The target is an addiction module antidote of the HigA family, from Duganella.

Target sequence: MIEDKMRPIHPGEILREDFMVPLKMKPAAFATVLDLPLPVLSDVLNEKRSISAEIAAHIVRHFGGHVDFWLRLQKSYDDKTASLKPGQPGPARPAASS

Starting minibinder sequence: SDEEEELDEETVKAAKKAFKIALEIGYEIMKKNGGILSDEDIYSFPKLNRKLTKKAIELVKKLKQ

Structures and outcomes alike are computed, not measured: each effect comes from comparing how a predictive model rates the interfaces.

## Step 1: L23T

Binder Leu23, in helix 1, packs against target Phe19, Phe63, Gly65, Phe69 and Trp70. L23T is predicted to weaken binding greatly, so the starting design remains the current lead. Threonine reaches only target Phe69, and binder Lys16, Leu37 and Phe45 also lose contacts. A short, polar side chain probably leaves this aromatic pocket underfilled.

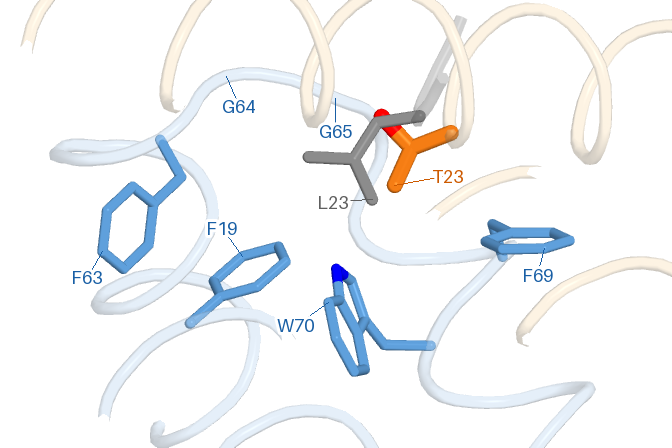
L23T, with the old side chain in gray, the new one in orange and target residues, including Phe19, Phe63, Phe69 and Trp70, in blue. Only one of the repeated predictions is pictured each time, with dashes for its possible hydrogen bonds; only those that persist from model to model count as bonds in the text.

## Step 2: L23F+Y27F

L23F+Y27F enlarges the binder leucine in the aromatic pocket and removes the hydroxyl from binder Tyr27, which rests on target His66. By the model, the variant is far less likely to bind, and it is set aside. Neither phenylalanine can be placed reliably, so contacts offer no explanation, and the two effects cannot be separated.

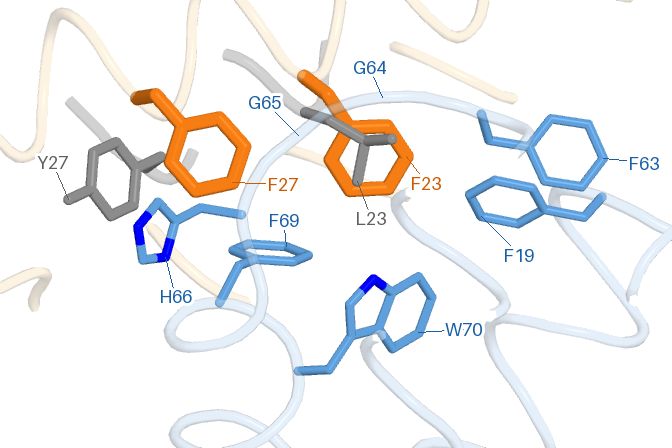
L23F+Y27F, with target Phe19, Phe63, His66, Phe69 and Trp70.

## Step 3: L37I

Leu37, in a binder loop, lies against target Phe69, Arg72 and Leu73. Exchanging it for its isomer, L37I, sharply weakens predicted binding, and leucine stays. Isoleucine touches the same residues, so the contacts do not explain the loss. Branching closer to the backbone may suit the loop or its packing less well.

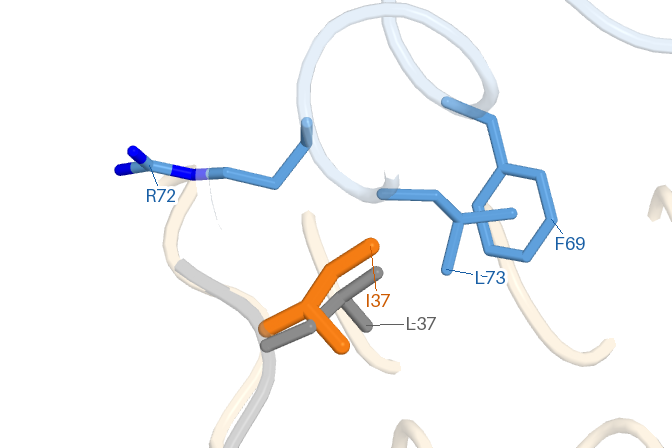
L37I, with target Phe69, Arg72 and Leu73.

## Step 4: L7T+D39N

L7T+D39N alters binder Leu7, a loop residue against target Leu23 and Lys24, and binder Asp39, a helix 2 residue that touches target Met6 and forms a salt bridge with target Lys80. The pair is predicted to weaken binding severely and is dropped.

Thr7 touches target Leu23 and hydrogen-bonds to its backbone but loses Lys24, while Asn39 meets target Met6 and Lys80 without the salt bridge. Contacts along binder helix 1 also rearrange. The lost charge pair, the smaller hydrophobic surface or both could be responsible.

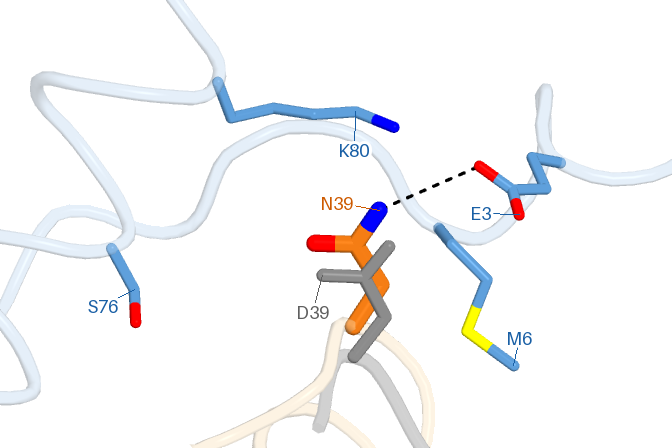
D39N, with target Glu3, Met6, Ser76 and Lys80.

## Step 5: E5Q+L23R

Binder Glu5 lies in a loop against target Lys24, and E5Q+L23R changes it together with the binder's pocket leucine. The model finds this design much less likely to bind, and the current lead stands. It gives no dependable placement for either new residue. The cost of burying arginine's charge in a hydrophobic pocket is a plausible cause, though that substitution is not tested alone.

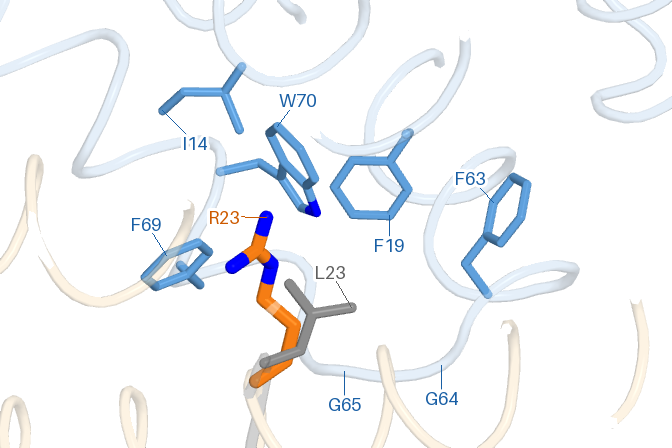
L23R, with target Ile14, Phe19, Phe63, Phe69 and Trp70.

## Step 6: F19T+Y43W

In helix 1, binder Phe19 contacts target Phe19, Leu23 and Phe63; in helix 2, binder Tyr43 contacts target Met6 and Ile9. With F19T+Y43W, predicted binding is far weaker, and neither substitution is kept. Trp43 retains its partners and adds packing and a backbone hydrogen bond at target Arg7, but Thr19 reaches only target Phe19. Lost hydrophobic contact at binder position 19 may outweigh anything tryptophan adds.

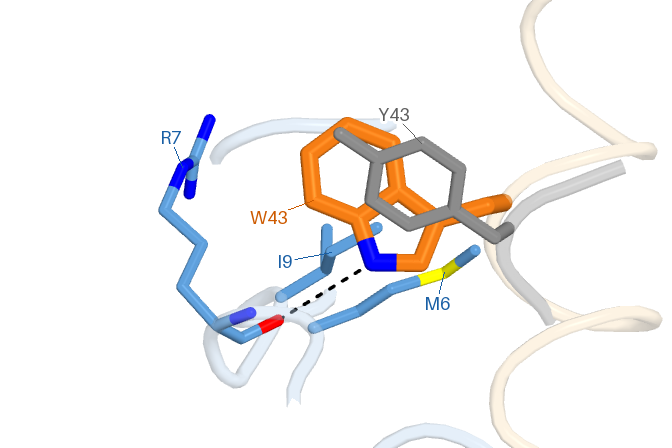
Y43W, with target Met6, Arg7 and Ile9.

## Step 7: Y27G

Y27G removes the binder ring that leans on target His66. The substitution is predicted to weaken binding markedly, so tyrosine is retained. Gly27 only grazes target Phe69, and binder Lys16 loses its hold on target His62. The missing ring probably matters, and glycine may also destabilize helix 1.

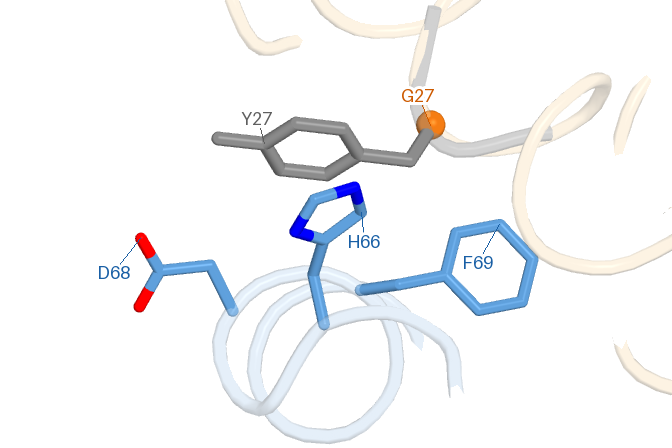
Y27G, with target His66, Asp68 and Phe69.

## Step 8: L7F+R50N

L7F+R50N replaces binder Leu7, beside target Leu23 and Lys24, and binder Arg50, which forms a salt bridge from helix 2 to target Asp18. Predicted binding is about the same, and the current lead is unchanged. Phe7 keeps the leucine's partners, and Asn50 hydrogen-bonds to target Asp18. Each may be an adequate stand-in, although opposing effects could also cancel.

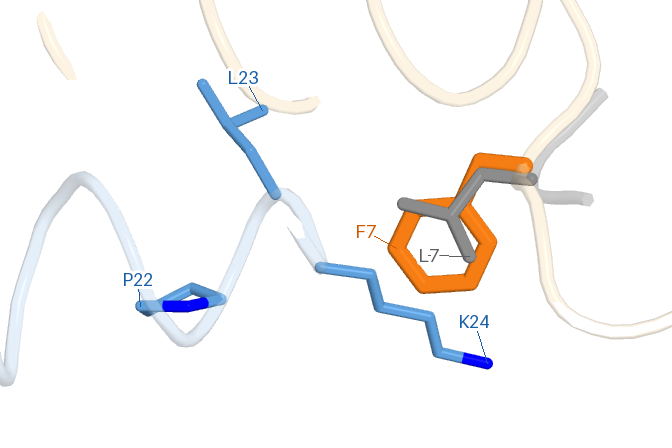
L7F, with target Pro22, Leu23 and Lys24.

## Step 9: F19Y+E40L

F19Y+E40L adds a hydroxyl to binder Phe19, which sits among target Phe19, Leu23 and Phe63, and replaces binder Glu40, a helix 2 residue that just brushes target Met6. By the model, the result is far less likely to bind, and it is discarded.

Tyr19 keeps the old partners, adds target Asp18 and hydrogen-bonds to the backbone of target Asp18 and Phe19. Leu40 settles against target Met6, while binder Lys16 loses its hydrogen bond to target His62. These mostly added contacts do not readily explain the outcome; the hydroxyl may be costly to accommodate in a hydrophobic site.

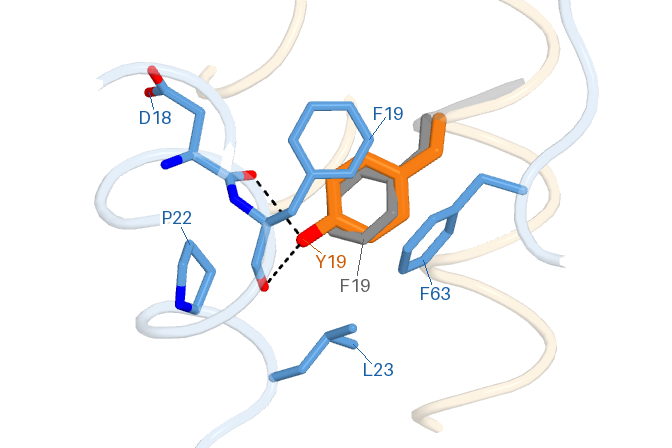
F19Y, with target Asp18, Phe19, Leu23 and Phe63.

## Step 10: Y43F

Y43F takes the hydroxyl from binder Tyr43, which lies against target Met6 and Ile9. The model rates the variant about as likely to bind as the current lead, and it is not adopted. Phe43 contacts target Lys5 instead, suggesting that neither the hydroxyl nor the ring's exact partners are essential.

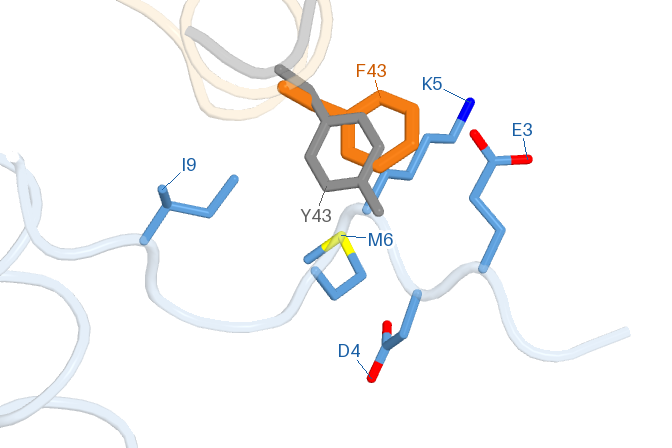
Y43F, with target Lys5, Met6 and Ile9.

## Step 11: E40R

Binder Glu40 makes only marginal contact with target Met6, and E40R reverses its charge. Predicted binding hardly moves, so glutamate stays. Arg40 finds no stable partner on the target, consistent with a position at the edge of the interface.

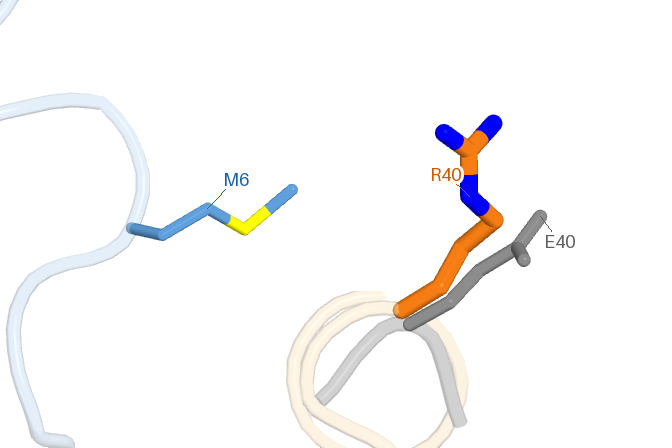
E40R, with target Met6.

## Step 12: D2N+F19M

D2N+F19M changes binder Asp2, a loop residue with no lasting target contact, and binder Phe19, which meets target Phe19, Leu23 and Phe63. The pair is predicted to strengthen binding, and this design becomes the current lead.

Asn2 likewise has no steady partner, and Met19 touches the same residues as the ring it replaces. Flexible, nonpolar methionine may fit this patch more comfortably. However, the contacts alone do not explain the gain, and a contribution from D2N cannot be excluded.

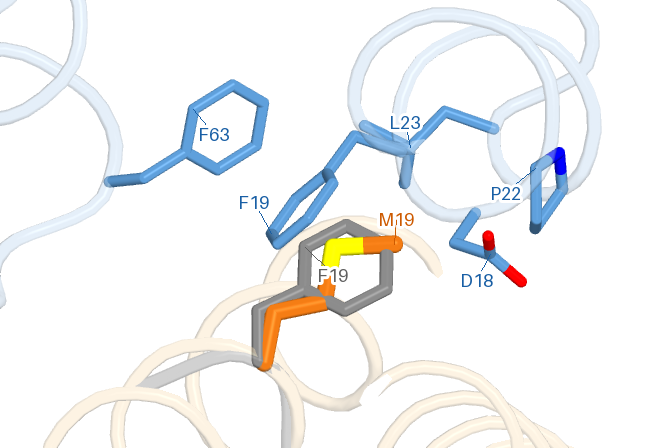
F19M, with target Phe19, Pro22, Leu23 and Phe63.

## Step 13: N49Y+T53S

In binder helix 2, Asn49 hydrogen-bonds to the backbone of target Asp18, and Thr53 lightly touches target Pro22. N49Y+T53S makes binding much less likely, by the model, and is not carried forward. Tyr49 lies against target Asp18 and Phe19 without that bond, Ser53 has no consistent contact, and binder Phe45 loses target Ile14 and Phe19. The bulky tyrosine may be disrupting its neighbor's packing.

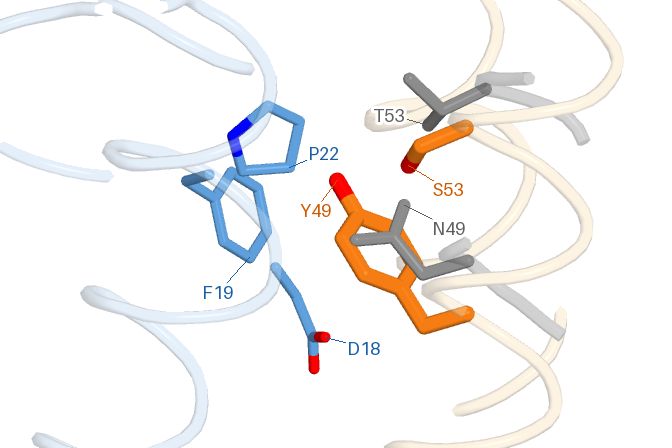
N49Y+T53S, with target Asp18, Phe19 and Pro22.

## Step 14: P46R

In the current lead, binder Pro46 in helix 2 scarcely reaches target Asp18. P46R is predicted to strengthen binding and joins D2N+F19M in the current lead.

Arg46 packs against target Glu13 and Ile14 and forms salt bridges with target Glu13 and Asp18. These gains apparently outweigh the like charge of nearby target Arg7 and the loss of contacts from binder Leu23, Ile42 and Tyr43 to target Gly65, Ile9 and Arg7, respectively. Removing a proline from the helix could also help.

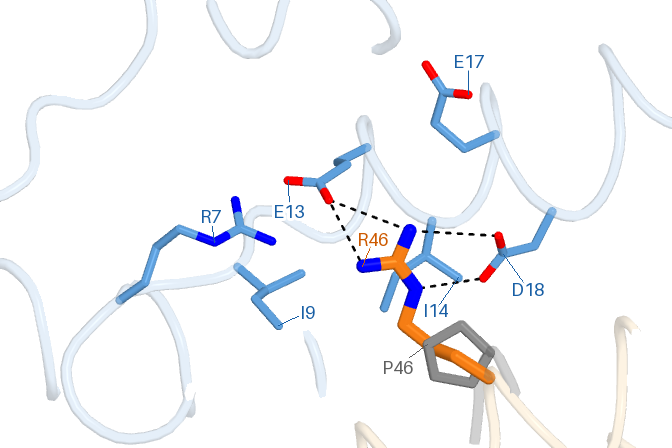
P46R, with target Arg7, Glu13, Ile14 and Asp18.

## Step 15: G26F+G35Y

G26F+G35Y puts rings on binder Gly26, in helix 1 and barely within reach of target Phe69, and binder Gly35, a loop residue whose backbone hydrogen-bonds to target Arg72. Predicted binding is essentially unchanged, and both glycines stay. Phe26 now rests on target Phe69, while Tyr35 simply keeps the backbone bond. There seems to be room for the added bulk, but no net reward.

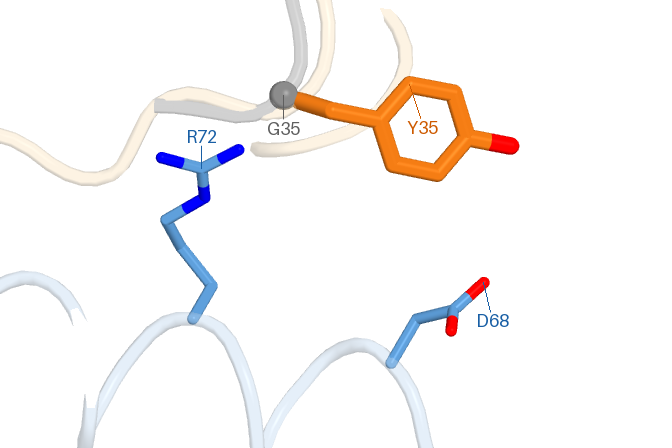
G35Y, with target Asp68 and Arg72.

## Step 16: R46N

R46N replaces the binder arginine that pairs with target Glu13 and Asp18 and touches target Ile14. The model predicts weaker binding, so arginine remains. Asn46 makes only glancing contact with target Asp18, although binder Glu40 gains contact with target Met6. Since asparagine also avoids a proline in the helix, arginine's advantage probably comes from its charge and reach.

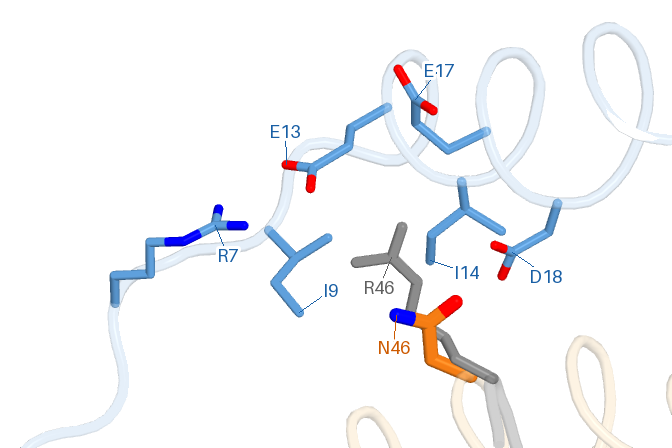
R46N, with target Arg7, Glu13, Ile14 and Asp18.

## Step 17: E24Q

Binder Glu24, in helix 1, hydrogen-bonds to target His66. Neutralizing it with E24Q leaves predicted binding much as it was, and the current lead is kept. Gln24 makes the same bond, which suggests that the negative charge is dispensable here.

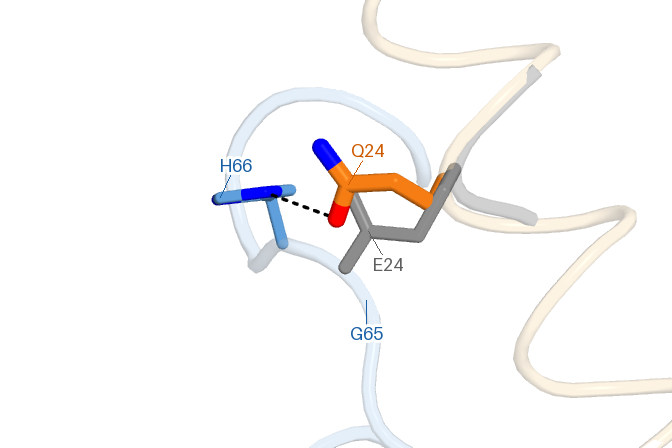
E24Q, with target Gly65 and His66.

## Step 18: K16M+L23F

K16M+L23F changes binder Lys16, which packs from helix 1 against target His62 and Phe63 and hydrogen-bonds to the histidine, and binder Leu23, now against target Phe19, Phe69 and Trp70. By the model, the variant is less likely to bind, and it is not retained.

Met16 adds target Leu23 but gives up the hydrogen bond, and Phe23 adds target Phe63, Gly64 and Gly65. Binder Lys20 and Tyr27 also gain contacts, while binder Glu24 loses its bond to target His66. The larger ring may shift helix 1, with the extra packing failing to repay the lost hydrogen bonds, but either substitution could be responsible.

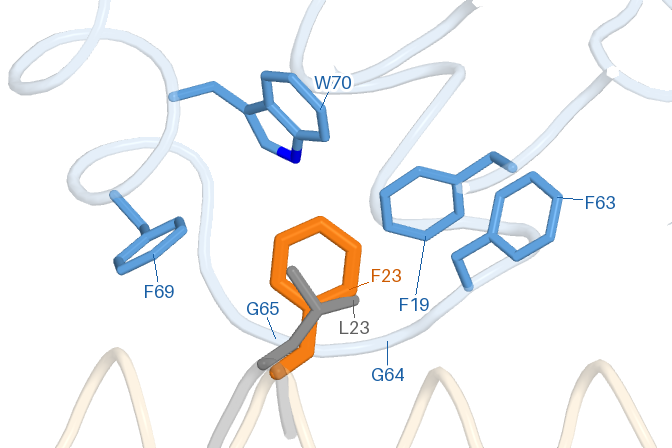
L23F, with target Phe19, Phe63, Gly64, Gly65, Phe69 and Trp70.

## The final design

The best design overall carries D2N+F19M+P46R and is predicted to bind far more strongly than the starting design.

Final sequence: SNEEEELDEETVKAAKKAMKIALEIGYEIMKKNGGILSDEDIYSFRKLNRKLTKKAIELVKKLKQ

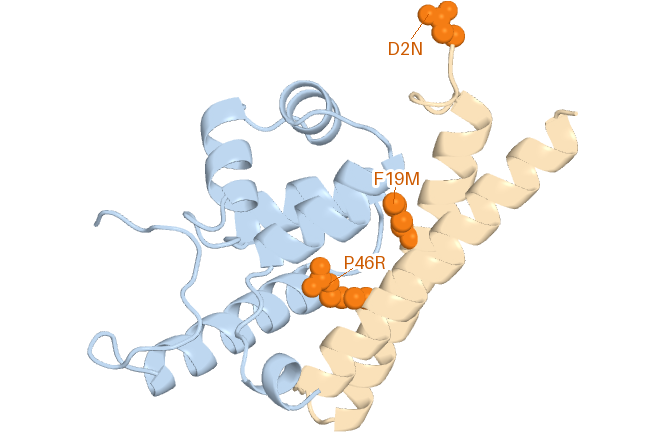
The whole final complex, with the target in pale blue, the binder in pale orange and the side chains changed by D2N+F19M+P46R as orange spheres.

## What the predictions favor

The predictions favor a hydrophobic core fitted to the target's aromatic surface. Binder position 23 does best with leucine, against target Phe19, Phe69 and Trp70, and the best design has methionine at position 19, against target Phe19, Leu23 and Phe63. Binder Tyr27 is strongly preferred to glycine, and Leu37 even to isoleucine. Binder Met30, Ile42 and Phe45 complete this surface but are not varied.

Around the core, the model favors a long, positive side chain at binder position 46, where arginine reaches target Glu13 and Asp18. Binder Asp39 pairs with target Lys80 and binder Lys16 hydrogen-bonds to target His62; these and binder Asn49 appear worth keeping, although the evidence comes from paired substitutions. Binder positions 24, 26, 35, 40, 43 and 50 each accept at least one alternative with little predicted change, as does position 7 with phenylalanine.

The predictions argue against threonine at binder position 23 and, less directly, against arginine or phenylalanine there, hydroxyl-bearing side chains at position 19 and a bulky ring at position 49. Added contacts alone are a poor guide: in the model, this target favors nonpolar side chains of the right shape at the center and complementary charge at the rim.